# Side-chain swaps in an antibody Fv directed at a DUSAM domain-containing protein

The target is a DUSAM domain-containing protein from Archangiaceae, or possibly one domain of it: MNEPHDWDKVLGLYARLERNEAIEPNADVHALCRRVARDVAISDDDAERALLTTQGTETLVREMRRRIFEGSRRLSRAFAESDRRKKSGDVAGAREVLEGVLAVEIVPLYRQHATTMLDYVDDPED

The starting binder is an antibody Fv: VH: EVQLVESGGGLVQPGGSLRLSCAASGFNIRLKEMHWVRQAPGKGLEWVASIFPIFGYTYYADSVKGRFTISADTSKNTAYLQMNSLRAEDTAVYYCARDRDPDEPFFDLAIEYWGQGTLVTVSS VL: DIQMTQSPSSLSASVGDRVTITCRASQSIDDDLAWYQQKPGKAPKLLIYSGDELQSGVPSRFSGSRSGTDFTLTISSLQPEDFATYYCQQGLLFYGIITFGQGTKVEIK

Modelled complex:
Amino acid sequence: MNEPHDWDKVLGLYARLERNEAIEPNADVHALCRRVARDVAISDDDAERALLTTQGTETLVREMRRRIFEGSRRLSRAFAESDRRKKSGDVAGAREVLEGVLAVEIVPLYRQHATTMLDYVDDPED
Amino acid sequence: EVQLVESGGGLVQPGGSLRLSCAASGFNIRLKEMHWVRQAPGKGLEWVASIFPIFGYTYYADSVKGRFTISADTSKNTAYLQMNSLRAEDTAVYYCARDRDPDEPFFDLAIEYWGQGTLVTVSS
Amino acid sequence: DIQMTQSPSSLSASVGDRVTITCRASQSIDDDLAWYQQKPGKAPKLLIYSGDELQSGVPSRFSGSRSGTDFTLTISSLQPEDFATYYCQQGLLFYGIITFGQGTKVEIK
């Protein structure tokens, strides 16, 4: 599991882009982008290609931010709905919701969370 | 009905230790992200630490890293904040808090439920 | 650390005034920002979530809006019970990093 500081730093870079500010292309920024690209399932080749230019770096930052935010929201919705169904006795439906996340989610951390919740759904807590 | 009740505050000397408790009712603490937020007298809110028990995640503000430990005992439905190497600047009311339940497909991290707070005073 | 820049730090206003408070997020979080009201000796109360969604039981005179990384809380017609301190807050669900603005105290003129 990667440190929240890396993802926070990428979100900081994105905030600069939203203010129409340039991202300084230095070794620290490139190292950060490589680590976070890996975290969100962007291949090393795609990340290196993006980092060759300023525009590519900006596109990479926007895509990493998109995967972080969209994945978080997708997972949070699924957790709430799955828990609601389990509490109402619909264990099969609770499982289906979480399996639906795994069908589309590629970010490893979010997949791990969905799998953990599937284990919880199957656990008879009575 | 969701309720959070903090306890364990008090007067402690610099360098000392204290453990805060947050007893939760109305929900399963294992399934929710829980927070400690503090407020020094006359000052603003400062996030301290978070735990999401089912996932095993803990996160800390830089000001407390290495000194404070957040934990949960899901069998007691209780979260804890172990505070070591206390300093005068740790003097504050400490709130236990829990995120809002989502009711829409899109939602954010907003804190809906707060305890009453427990005062920690670090003074010689 | 992530920083929330909240302004003003205090303001004086009369009942019926329109009040505007602004937060700038240190990172883009789309509409993932919350607003809280706090009265002396009390825990904070959630007013607005997701940047512009009104929490249940909160009067409609409260509203939130966003422009880029700048978020605004508006009270359209200030009431006596609205004299309090207001905080903005951001964070991600699975990272536990939460940042509050420094607060805006709204005082009676």

Binder residues are marked HC (heavy chain) or LC (light chain), and unmarked residues belong to the target. Numbering is sequential along each chain. All structures are computed, and every outcome reflects a prediction about the interface rather than a measurement of affinity.

The site is mostly helical. In the starting model, CDR-H1 and CDR-H2 cover F79 and the stretch from H113 to Y120, while CDR-H3 meets S76, R77 and A80. CDR-L3 lies across a largely nonpolar surface that includes W7, L11, F69, L75 and L109, and CDR-L1 faces R65 and R73. Each trial is made from, and compared with, the best design so far, called the template.

1. HC F55L in CDR-H2 is paired with LC F94V in CDR-L3. Both phenylalanines touch F79 and H113; the first also reaches T116 and M117, the second S72 and L75. The variant is predicted to bind far more weakly and cannot be placed reliably on the target. Shrinking both side chains may leave their shared patch underfilled, although this trial cannot apportion the loss.

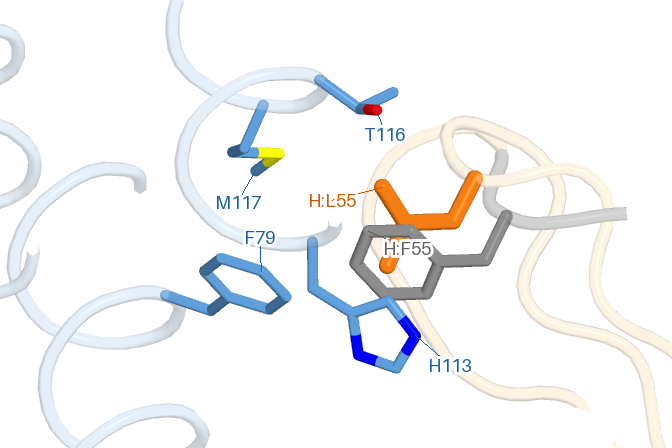
HC F55L beside F79, H113, T116 and M117, with the old side chain in gray, the new one in orange and target residues in blue. Here and below, any dashes link polar atoms that lie close in one sampled model; the text follows the consensus of the predictions, so the two can differ.

2. HC I54S replaces a CDR-H2 isoleucine that rests against Y120. The modelled interaction gets much weaker, and no dependable binding arrangement emerges. Serine is probably too small and polar to replace a branched hydrocarbon against the tyrosine ring.

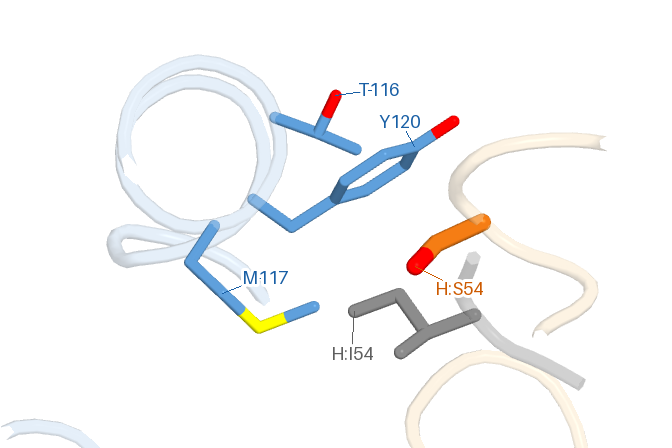
HC I54S with T116, M117 and Y120.

3. HC Y57H and LC Y95R replace tyrosines, the first contacting H113 and the second W7 and L109. Together they are predicted to be neutral, and the template stays. HC H57 still meets H113, whereas LC R95 lies against H5. A smaller ring seems adequate at HC 57, and the arginine's new contact may offset those it gives up.

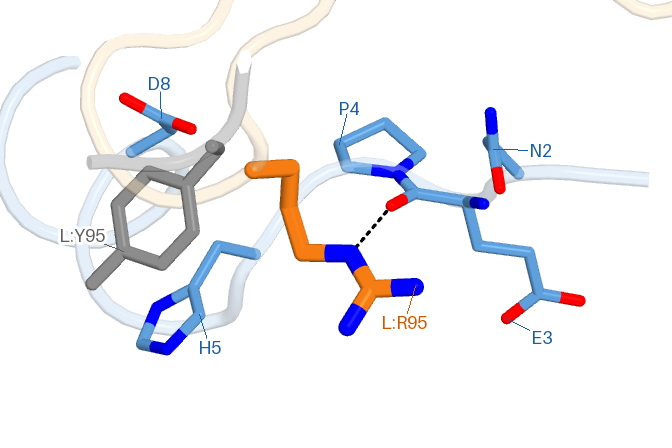
LC Y95R with N2, E3, P4, H5 and D8, the old binder overlaid on the new pose.

4. HC Y59W enlarges a CDR-H2 residue that only grazes P4. Weaker binding is predicted, with a pose too uncertain to assign contacts. The bulkier indole may fit poorly beside the target's N-terminal loop.

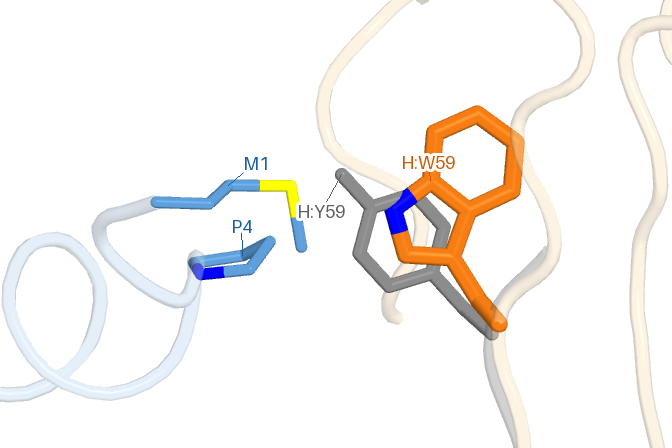
HC Y59W near M1 and P4.

5. HC N28K puts a positive charge in CDR-H1, where asparagine lightly brushes Y120. Predicted binding is about the same, and the swap is not kept. The lysine only skims E125 and D126, while LC L92 loses contact with L11. Mere proximity to the acidic tail apparently adds little.

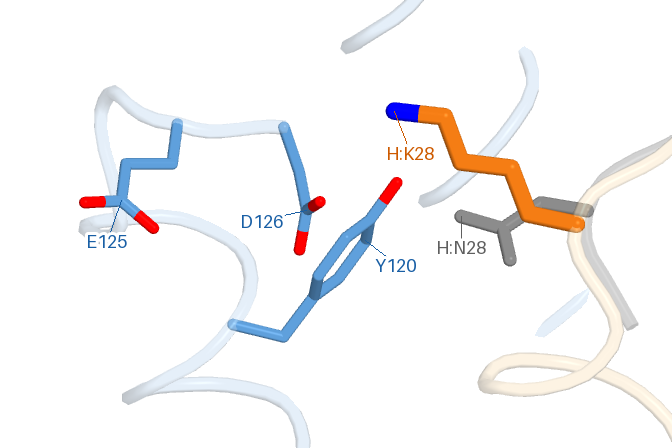
HC N28K with Y120, E125 and D126.

6. LC L92I changes the branching of a CDR-L3 side chain that touches L11 and F69. The modelled interaction is essentially unchanged, so leucine stays. Isoleucine retains only F69. Nearby, LC L93 gains a backbone hydrogen bond to S72, LC F94 reaches S76 and LC Y95 reaches I68, but HC F55 loses F79. These shifts seem to balance.

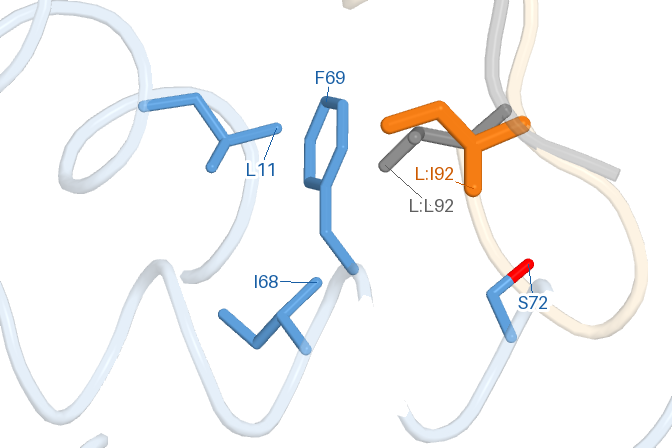
LC L92I among L11, I68, F69 and S72.

7. HC D99N removes a negative charge from a CDR-H3 residue with no persistent target contact. The swap is predicted to be beneficial and enters the template. The asparagine also stays clear of the target. Elsewhere, LC R24 meets R19, LC F94 meets S76 and the LC L93 backbone hydrogen-bonds to S72, while LC L92 loses L11. Similar shifts brought no benefit in trial 6, so the contacts do not readily explain the gain, which may be indirect.

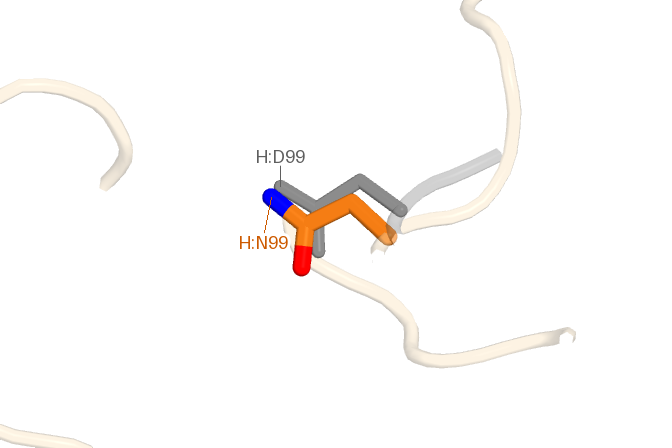
HC D99N, with no target residue near enough to draw.

8. LC L92S places a small polar residue where leucine now contacts F69 and S72. This design is predicted to bind more weakly. Serine makes no lasting contact, and LC Y95 loses a hydrogen bond to the W7 backbone, though HC P102 gains contact with A80. Since isoleucine is tolerated here, the likely requirement is hydrophobic bulk against F69.

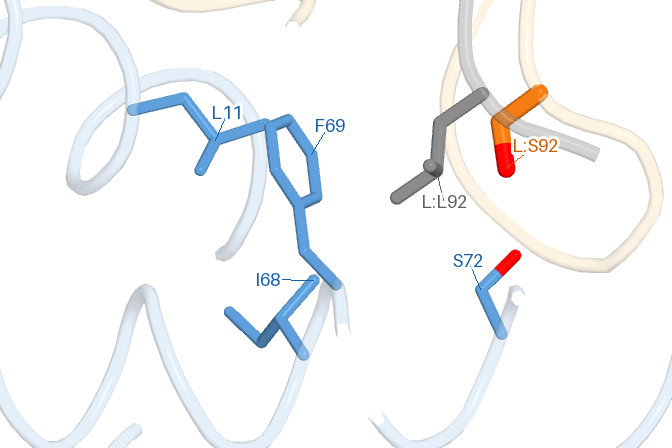
LC L92S among L11, I68, F69 and S72.

9. HC F55L returns alone, replacing a ring that currently touches H113, T116 and M117. The modelled interaction gets stronger, and this variant becomes the template. Leucine keeps H113 and T116 and trades M117 for F79. In addition, HC L31 reaches D126, HC P102 meets A80 and HC D62 hydrogen-bonds to H5. Leucine may fit better between the helices. The loss in trial 1 therefore points to LC F94V or to the pairing, though the templates differ.

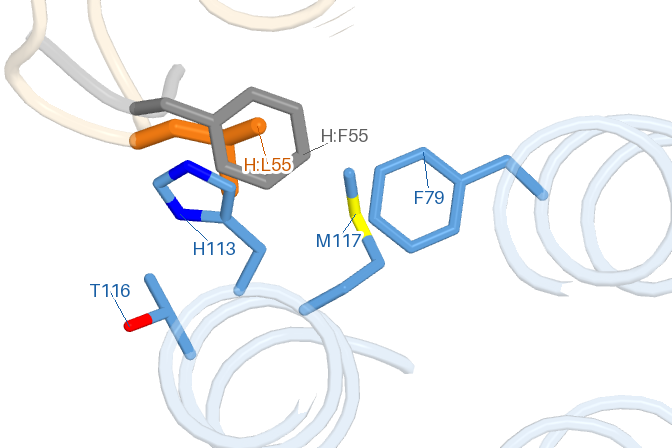
HC F55L beside F79, H113, T116 and M117.

10. LC I97T alters a CDR-L3 residue that leans on H5 and forms a backbone hydrogen bond to D8. The predicted effect is neutral, and isoleucine is retained. Threonine hydrogen-bonds to D8 but gives up H5. Contacts of LC S28 with R65 and LC I29 with F69 also vanish, perhaps offset by the end of a close approach between the like charges of HC E104 and E81.

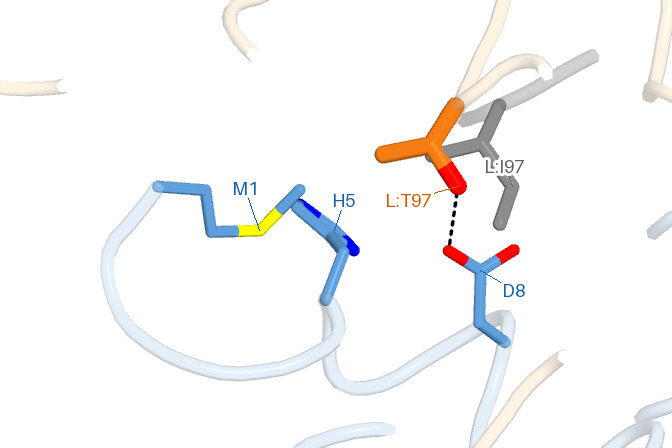
LC I97T with M1, H5 and D8.

11. LC D30S removes a CDR-L1 carboxylate that lies against R73 in a salt bridge. The swap is predicted to be deleterious. Serine scarcely reaches R73, HC L31 loses D126, and LC Y95 loses its hydrogen bond to the D6 backbone. A neutral hydroxyl appears to be a poor substitute for the charge pair.

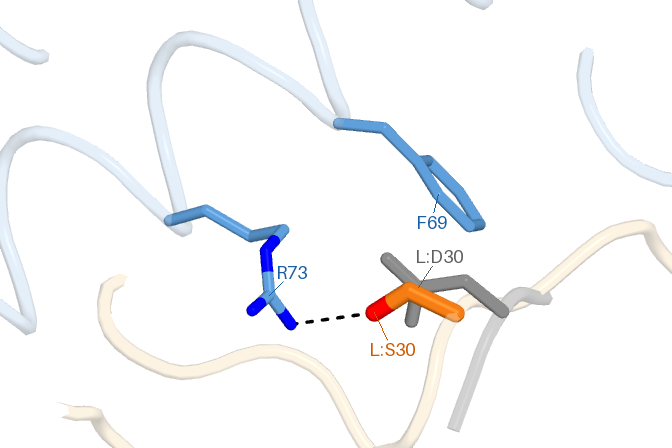
LC D30S near F69 and R73.

12. HC F107Y adds a hydroxyl to a CDR-H3 ring now in glancing contact with R73, S76 and R77. Modelled binding hardly moves, leaving the template as it is. Tyrosine settles against S76, but the contacts of HC D62 with H5, LC S28 with R65 and LC I29 with F69 are lost, plausibly cancelling the local gain.

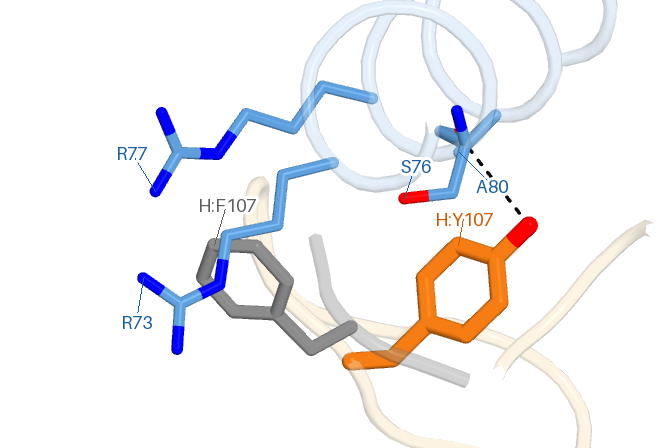
HC F107Y with R73, S76, R77 and A80.

13. HC Y57G/F107W removes the ring touching H113 and enlarges the one skirting R73, S76 and R77. The modelled interaction gets weaker. Tryptophan contacts S76 and F79 and makes a backbone hydrogen bond to S76, but glycine has no stable partner. LC Y95 also loses its bond to D6, and LC I97 its contact with H5. Uncovering H113 or loosening CDR-H2 may outweigh the gains, although neither swap is tested alone.

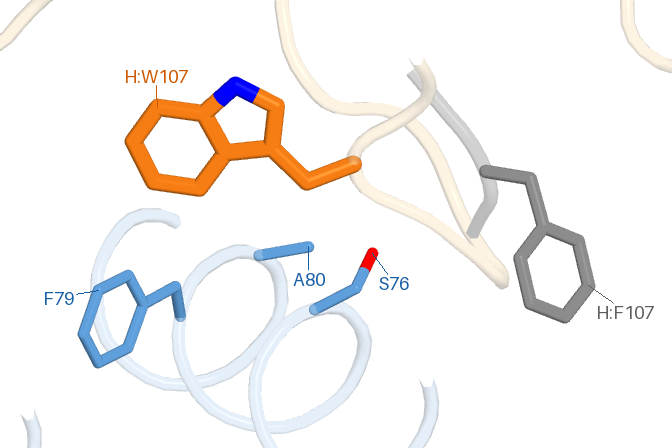
HC F107W with S76, F79 and A80, the old binder overlaid on the new pose.

14. HC F106L and LC Y95I exchange aromatic side chains for aliphatic ones. HC F106 rests on R77, while LC Y95 touches W7 and L109 and hydrogen-bonds to the backbone of E3 and D6. The variant is predicted to bind more tightly, and both swaps join the template. HC L106 now contacts R73, and LC I95 sits against W7 and Y110. HC L31 shifts from D126 to Y120, HC L55 adds M117, and LC D1 forms a main-chain hydrogen bond with D8, while LC I2 loses D8 and LC Q27 loses L11. The smaller side chains may let the Fv seat better, but neither can be credited separately.

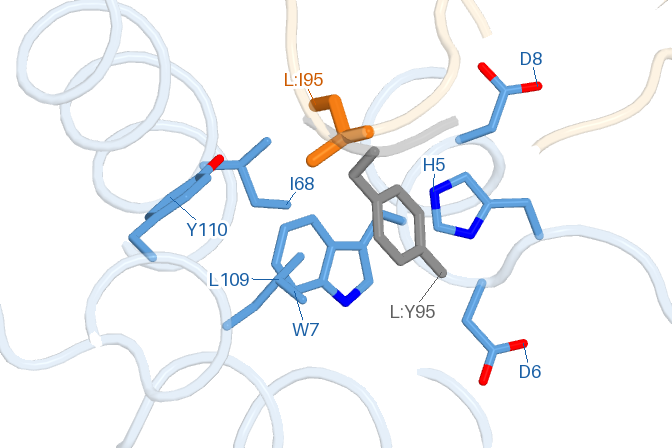
LC Y95I with nearby target residues, including W7, D8, I68, L109 and Y110.

15. LC D30G deletes the side chain that forms a salt bridge with R73. Binding is predicted to weaken, and aspartate remains. Glycine makes only marginal contact with R65 and F69. LC D1 loses its bond to D8, LC I2 moves from L11 to D8, and LC R24 approaches the like-charged R19. As with serine, the missing negative charge is the likeliest cause.

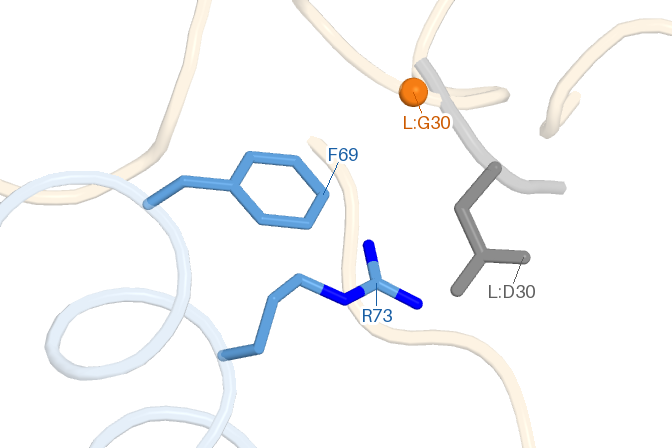
LC D30G near F69 and R73.

The best design overall comes from trial 14, carries HC F55L/D99N/F106L and LC Y95I, and is predicted to bind far more tightly than the start, with a confidently modelled interface: VH: EVQLVESGGGLVQPGGSLRLSCAASGFNIRLKEMHWVRQAPGKGLEWVASIFPILGYTYYADSVKGRFTISADTSKNTAYLQMNSLRAEDTAVYYCARNRDPDEPLFDLAIEYWGQGTLVTVSS VL: DIQMTQSPSSLSASVGDRVTITCRASQSIDDDLAWYQQKPGKAPKLLIYSGDELQSGVPSRFSGSRSGTDFTLTISSLQPEDFATYYCQQGLLFIGIITFGQGTKVEIK

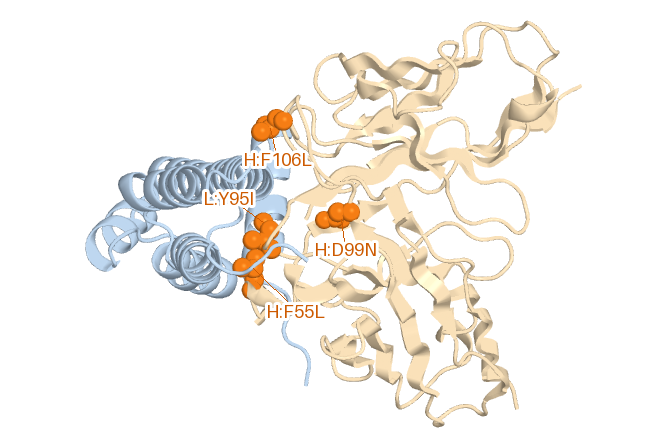
The final complex, with the target in pale blue, the binder in pale orange and side chains that differ from the start as orange spheres.

The predictions favor a binder that covers this target's helices with well-fitted hydrophobic side chains: isoleucine at HC 54 against M117 and Y120, leucine at HC 55 among F79, H113, T116 and M117, and leucine or isoleucine at LC 92 against F69. They also favor aspartate at LC 30, which joins LC D32 in pairing with R73, and asparagine over aspartate at HC 99, outside the contact surface. Paired swaps lend less certain support to phenylalanine at LC 94, a ring at HC 57, and aliphatic residues at HC 106 and LC 95. The changes to avoid, on these predictions, are serine at HC 54 or LC 92, loss of the charge at LC 30, tryptophan at HC 59, and probably valine at LC 94 or glycine at HC 57.